The target is the hypervirulence associated protein TUDOR domain-containing protein from Rhizobium.

Target sequence: MPKQLNKGDEVDWTTSQGKTEGKVVKKQSSPTKIKGHEVKASAAKPQYIVESDKSGRRAAHRPAELNKR

Starting antibody Fv, with VH and VL each numbered sequentially: VH: EVQLQQSGVELVRAGSSVKMSCKASGYTFTSYAMNWVKQRPGQGLEWIGYNYPKFGIITYNEKFKGKTTLTVDKSSNTAYMQLRSLTSEDSAVYFCARSYGKSPSGILGYWGQGTTLTVSS VL: DIQMTQIPSSLSASLGDRVSISCRASQDINIFVNWYQQKPDGTIKLLIYFNDDLQSGVPSRFSGSGSGTDYSLTISNLEQEDIATYFCQQDDDLPLTFGGGTKLEIK

The two are predicted to dock like this:
Amino acid sequence: MPKQLNKGDEVDWTTSQGKTEGKVVKKQSSPTKIKGHEVKASAAKPQYIVESDKSGRRAAHRPAELNKR
Amino acid sequence: EVQLQQSGVELVRAGSSVKMSCKASGYTFTSYAMNWVKQRPGQGLEWIGYNYPKFGIITYNEKFKGKTTLTVDKSSNTAYMQLRSLTSEDSAVYFCARSYGKSPSGILGYWGQGTTLTVSS
Amino acid sequence: DIQMTQIPSSLSASLGDRVSISCRASQDINIFVNWYQQKPDGTIKLLIYFNDDLQSGVPSRFSGSGSGTDYSLTISNLEQEDIATYFCQQDDDLPLTFGGGTKLEIK
């Protein structure tokens, strides 16, 4: 069953610098481009834009890459 | 509701300093970054920087680093901006603006009414 | 610094019109664009964030669109209360930067 997340959910994820804590800030349900990478999102396979609590930096992730806190 | 009440009009002489305030209410003050924005008459908007009390982080636009000092008083829920060595180029309206969410991202969700600064020679 | 080029600088339109304001970034800003309204009394409020998300309380006749370097704000069915100056702003990278503004008047 695909994991569903909502805007405002507290999450963590792994970066090259370790574990990062933040929030889901946008559910992307259509294709777009983030940081030079094509985000291949659809309504059935959404990607989430997450934002670091400390730095405000953002990334796009599939739900499986995020741990809901 | 979130409210940001800024200090009143400032008339100051060139070469002096000024410290203006932004009193916050309606939210947990320390959990949000407070931004400052400059608007010269008939001009666009310039971001000065933010103070993010939760982590003790203060970030400046490099253009304003030698001009400004951003501080907070957590006990009174008030953010301050001090401008030093004032010149006519500092005459502007200055806004405080709180971040939209509990991060220092650049979505400026809530704005004070602005403080007008006039620098006389 | 990311430059935001906003056009037009002023705009005159009639009640009920649809208008669009363009904002072009000097580099890809990844949909991280926000739009603000400054009323004639000088007060500023957030209208749209993340390109196309409406702030609470903003009428649905406001919308944002775009990708990459090119973004726009569209106001449909203009009302008298829409007289204001509109600013785009990128928040992809620091320093935060704004477009030069578009002053909207109703003729």

Every structure and binding effect described here is predicted by computation, not measured.

## Mutant 1

VH P104 rests against target K54, S55 and G56, while VL D28 grazes target K33. What does VH P104->Y / VL D28->R do to the starting design, our first baseline?

The modelled interaction gets much weaker, with no reliable pose. Tyrosine may crowd the target loop, or arginine may repel the lysine.

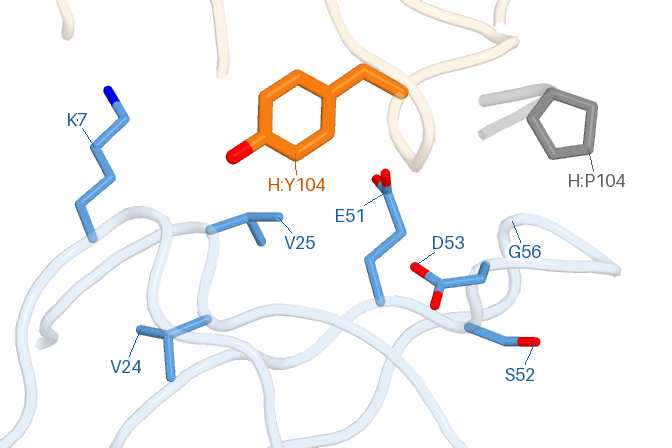
VH P104->Y overlaid on the baseline pose near target E51, D53 and G56, with the old side chain gray, the new orange and the target blue. Here and below, any dashes link polar atoms that lie close in one sampled model; the text follows the consensus of the predictions, so the two can differ.

## Mutant 2

VL D53 forms salt bridges with target K7 and K26. What if it lengthens alongside the same proline replacement, in VH P104->Y / VL D53->E?

Again the modelled interaction is far weaker and the pose uncertain. The shared tyrosine is the likely suspect, though it is never tested alone.

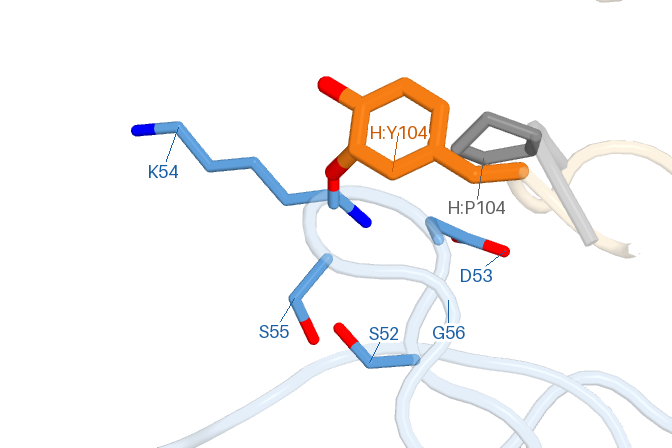
VH P104->Y beside target K54, S55 and G56.

## Mutant 3

VL F32 lies against target I49 and R58, and VL F50 against target V25, K26 and R58. How does VL F32->L / VL F50->Y fare?

It greatly weakens the modelled interaction, leaving no dependable pose. Leucine loses a flat ring and tyrosine adds a hydroxyl; either could disturb packing around the arginine.

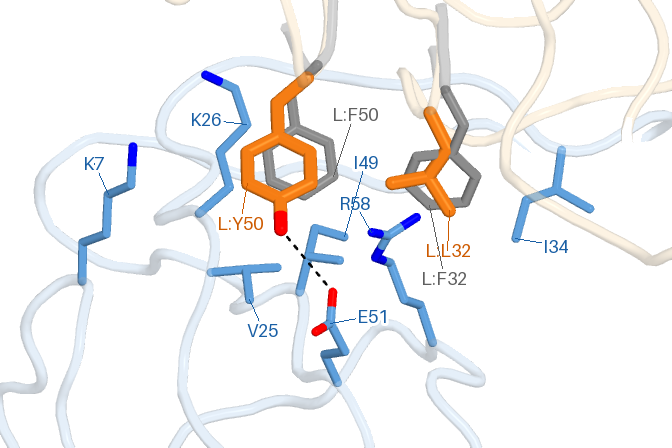
VL F32->L / VL F50->Y among target V25, K26, I49 and R58.

## Mutant 4

VH S103 hydrogen-bonds to target E51 and nestles against it and D53. With VL F32 on target I49 and R58, what follows from VH S103->T / VL F32->M?

The modelled interaction weakens. Threonine keeps the serine's contacts, but methionine holds only R58, so the lost hydrophobic contact with I49 may be the cost.

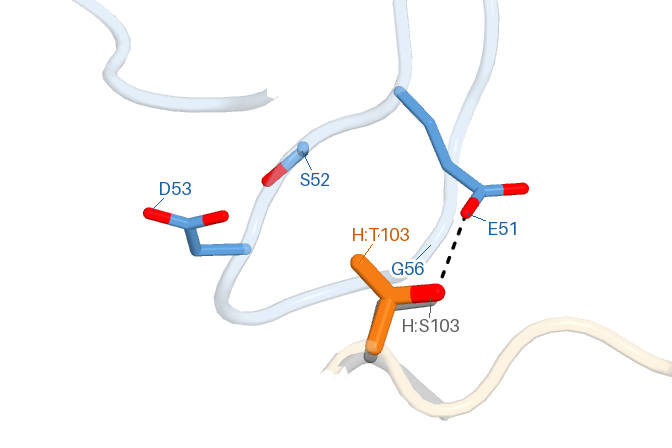
VH S103->T near target E51 and D53.

## Mutant 5

VH G106 just brushes target R58. What happens when VH G106->D puts an acid there?

The modelled interaction gets weaker, and no trustworthy pose emerges. Although aspartate complements arginine, the loop may need glycine's small size or backbone freedom.

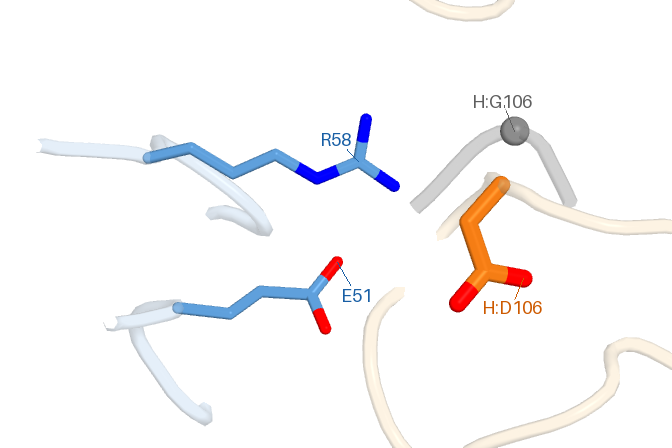
VH G106->D with target E51 and R58.

## Mutant 6

VH Y52 hydrogen-bonds to the backbone of target D53, and the backbone of VH K102 bonds to target K23. What is the effect of VH Y52->L / VH K102->N?

A weaker modelled interaction results. Asparagine still bonds to K23, but leucine makes no lasting contact, and VL D92 loses its salt bridge to target K35. Removing the tyrosine's hydrogen bond plausibly contributes.

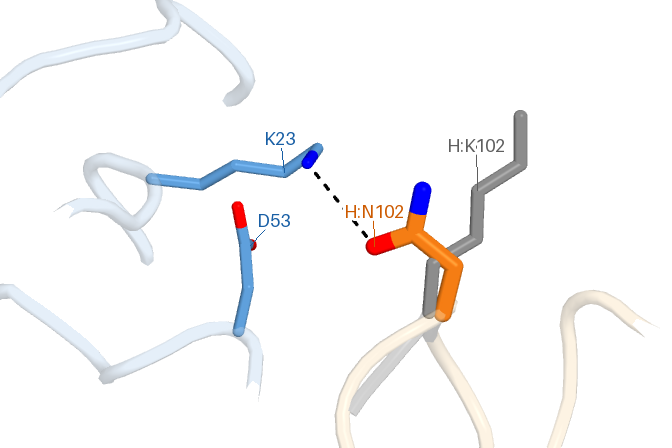
VH K102->N near target K23 and D53.

## Mutant 7

VH F55 leans on target K54. What does the smaller, polar side chain of VH F55->N do?

The modelled interaction stays about the same, so the baseline stands. Asparagine hardly reaches K54, suggesting that the ring contributes little.

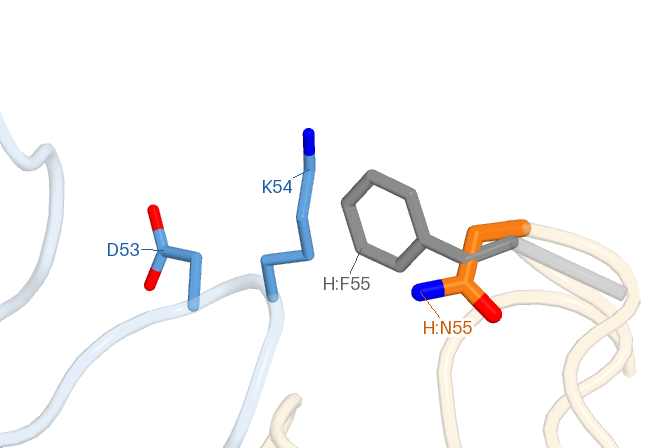
VH F55->N beside target D53 and K54.

## Mutant 8

Back at VH G106, on the fringe of target R58, how does the longer acid of VH G106->E perform?

It too weakens the modelled interaction and leaves the pose unresolved. Extra reach apparently cannot make up for losing glycine.

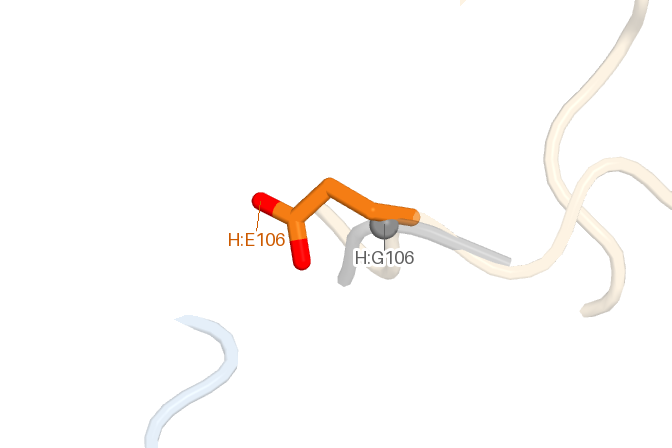
VH G106->E, with no target residue near enough to draw.

## Mutant 9

VH G106 and VL D28 only skim target R58 and K33, respectively. What comes of VH G106->K / VL D28->L?

The modelled interaction is weaker, without a reliable pose. The leucine clouds the comparison, but setbacks with both charges at VH 106 point toward a need for space or flexibility.

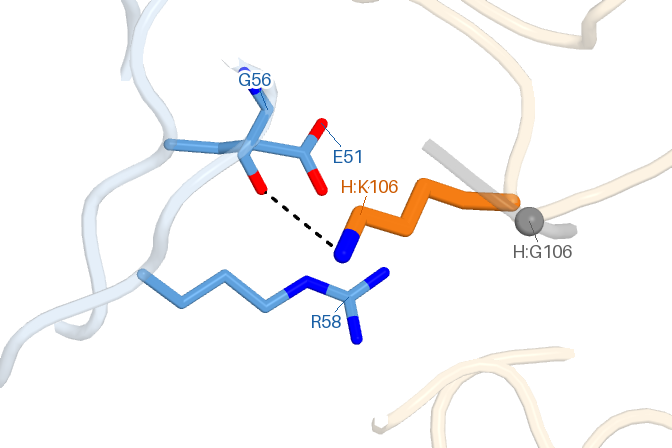
VH G106->K near target E51, G56 and R58.

## Mutant 10

VL I31 presses against target K26, which also forms a salt bridge with VL D52. What does VL I31->L / VL D52->E change?

There is little change in the modelled interaction, and neither mutation is kept. Glutamate preserves the bridge, while leucine only grazes K26. VL F50 and VL D53 lose contacts with K26, and VL Y49 its hydrogen bond to target K7. A new backbone hydrogen bond between VL D92 and target K35 may partly compensate.

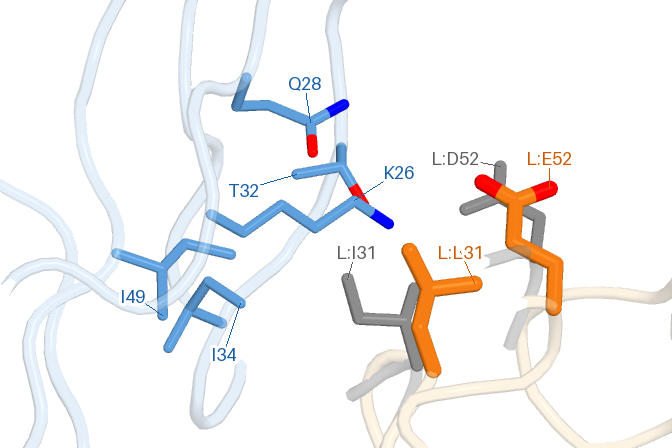
VL I31->L / VL D52->E near target K26, I34 and I49.

## Mutant 11

VH S105 hydrogen-bonds to target E51. What does one extra methyl group do in VH S105->T?

The modelled interaction becomes much weaker, with no credible pose. Since threonine retains a hydroxyl, its branched shape probably fits poorly here.

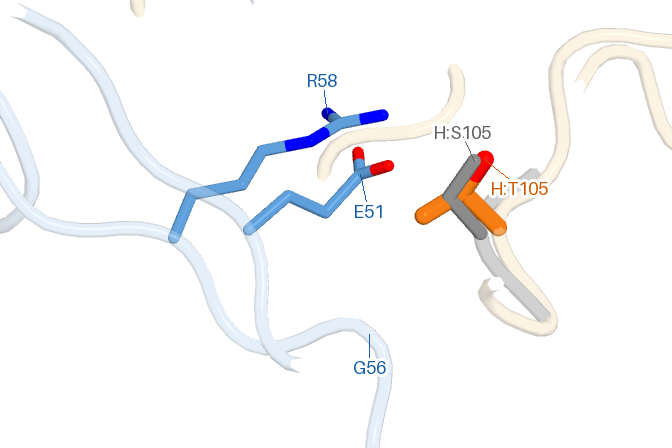
VH S105->T among target E51, G56 and R58.

## Mutant 12

VL I31, in CDR-L1, contacts target K26. How does VL I31->P compare?

The modelled interaction gets stronger, and this mutant becomes the baseline. Proline touches target I34 and I49 as well as K26, so its compact ring seems to suit this hydrophobic patch and may steady the loop. VL N30 trades contacts with target I34 and K35 for a hydrogen bond to target T32. VH Y52 and VH S105 gain packing against target K54 and E51, respectively.

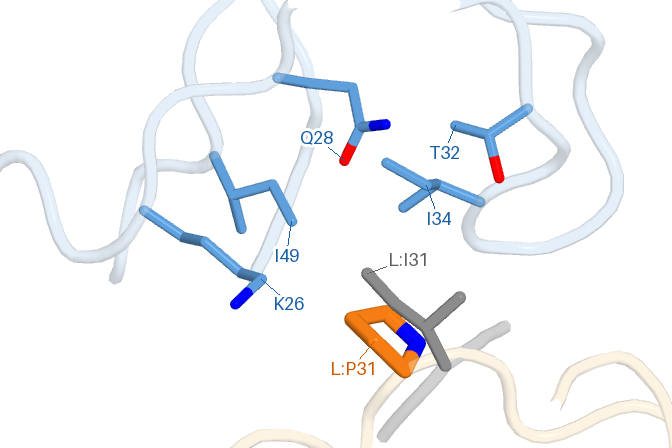
VL I31->P beside target K26, I34 and I49.

## Mutant 13

VH S103 bonds to target E51 beside target D53, and VL D92 now holds target K35 by a salt bridge and a backbone hydrogen bond. What about VH S103->R / VL D92->E?

The modelled interaction weakens sharply, and the pose is uncertain. The charges look suitable, but either longer side chain may overshoot its partner.

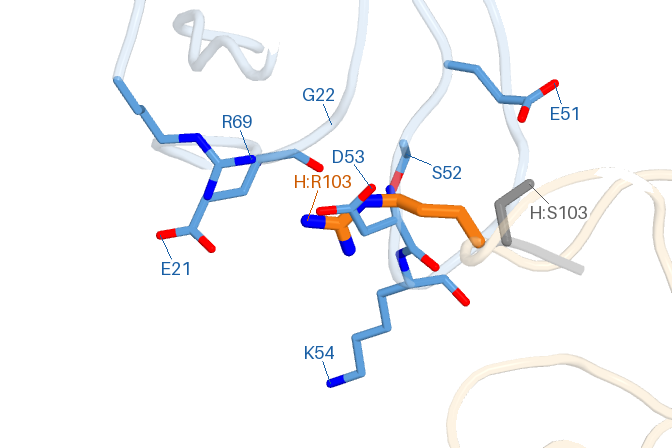
VH S103->R overlaid on the baseline pose near target E51, D53 and K54.

## Mutant 14

VH S105 now both packs against target E51 and hydrogen-bonds to it. Where does VH S105->D lead?

It leads to a weaker modelled interaction. The new residue makes a backbone hydrogen bond with target R58, but its negative charge sits near E51 and probably repels it. VH S103 loses its packing with E51, as does VL F50 with target K26.

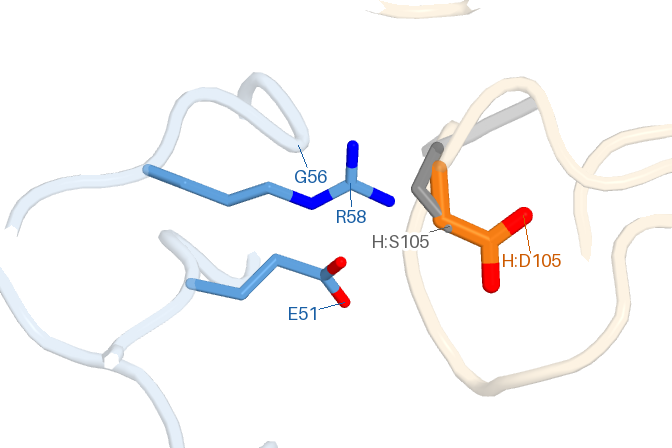
VH S105->D near target E51 and R58.

## Mutant 15

In this baseline VL F32 spans target I34, K35, I49 and R58, while VH S105 engages target E51. How does VH S105->T / VL F32->L turn out?

The modelled interaction is far weaker, with no settled pose. Threonine alone was enough for that in the starting design, so leucine's share is unclear.

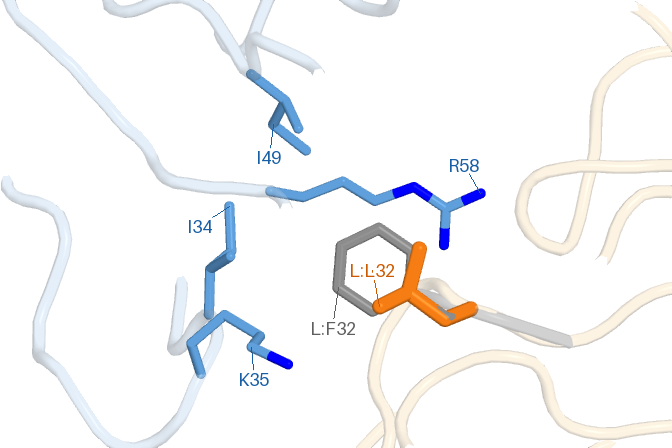
VL F32->L overlaid on the baseline pose among target I34, K35, I49 and R58.

## Mutant 16

VH P104 sits on the target's K54 to G56 loop, and VL D92 pairs with target K35. What does VH P104->R / VL D92->Q bring?

It brings a much weaker modelled interaction and no reliable pose. Arginine, like tyrosine, may be too bulky, while neutral glutamine cannot form the salt bridge.

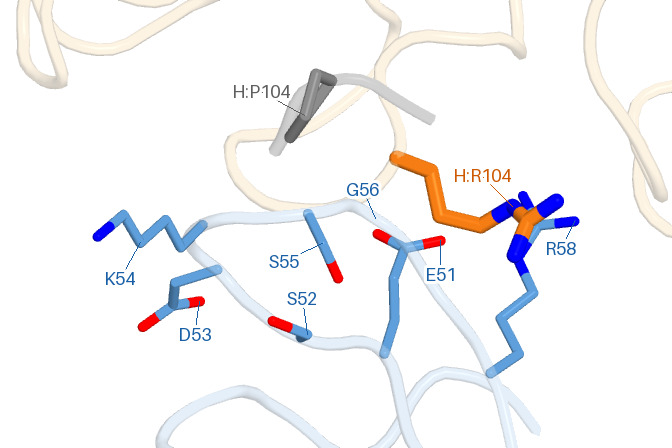
VH P104->R overlaid on the baseline pose near target K54, S55 and G56.

## Mutant 17

VH G101 has no lasting target contact, whereas VH S105 bonds to target E51. What is the result of VH G101->A / VH S105->G?

The modelled interaction strengthens, and both mutations join the baseline. Alanine lightly touches E51, glycine brushes target E51, G56 and R58, and VH K102 regains its backbone hydrogen bond to target K23. A smaller residue at VH 105 may let the loop settle better, though neither mutation can be credited alone.

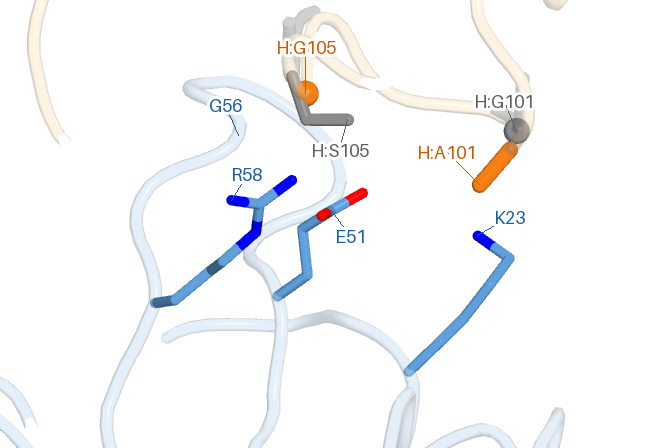
VH G101->A / VH S105->G near target K23, E51, G56 and R58.

## Mutant 18

Framework residue VL Y49 lies against target K7 and hydrogen-bonds to it, and VL D92 bridges to target K35. What happens with VL Y49->G / VL D92->G?

The modelled interaction gets much weaker. VL G49 loses contact, and VL G92 keeps only the backbone bond. VL N30 also loses a bond to the backbone of target K33, and VL F32 its packing with K35. Releasing two lysines at once probably explains the drop.

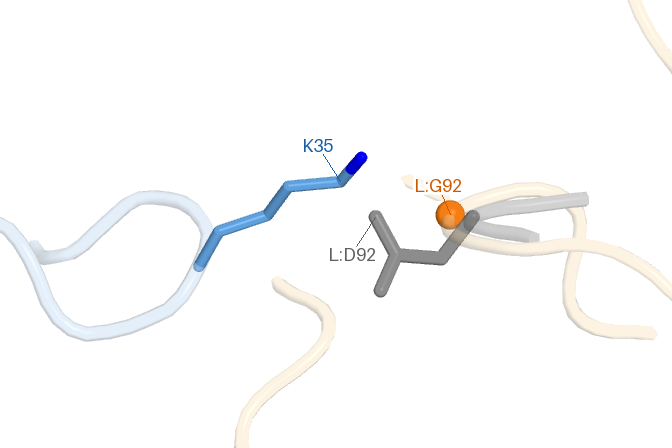
VL D92->G beside target K35.

## What the target wants

The best design is mutant 17, carrying VH G101->A / VH S105->G / VL I31->P. Its modelled interaction is much stronger than the starting design's, and its pose is confidently predicted.

Final sequence: VH: EVQLQQSGVELVRAGSSVKMSCKASGYTFTSYAMNWVKQRPGQGLEWIGYNYPKFGIITYNEKFKGKTTLTVDKSSNTAYMQLRSLTSEDSAVYFCARSYAKSPGGILGYWGQGTTLTVSS VL: DIQMTQIPSSLSASLGDRVSISCRASQDINPFVNWYQQKPDGTIKLLIYFNDDLQSGVPSRFSGSGSGTDYSLTISNLEQEDIATYFCQQDDDLPLTFGGGTKLEIK

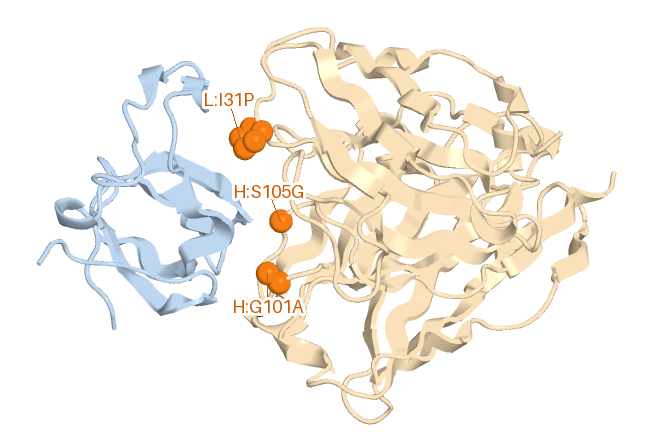
The final complex, with the target pale blue, the binder pale orange and the mutated side chains as orange spheres.

On VL, the predictions favor P31 against target I34 and I49, with aromatic F32 and F50 around target R58. The target's positive charges are met by aspartates: VL D52 at K26, VL D53 at K7 and K26, VL D91 at R58, and VL D92 at K35. VL Y49 adds a hold on target K7.

On VH, they favor a compact CDR-H3, with S103 bonding to target E51, P104 against the target loop, glycines at 105 and 106, and A101 accompanying G105. VH Y52 bonds to the target backbone, while the ring of VH F55 appears dispensable.

The predictions argue against branching or negative charge at VH 105 and charged replacements for VH G106. Less certainly, since these mutations come only in pairs, they disfavor bulk at VH 103 or 104 and replacing VL F32, VL Y49 or VL D92.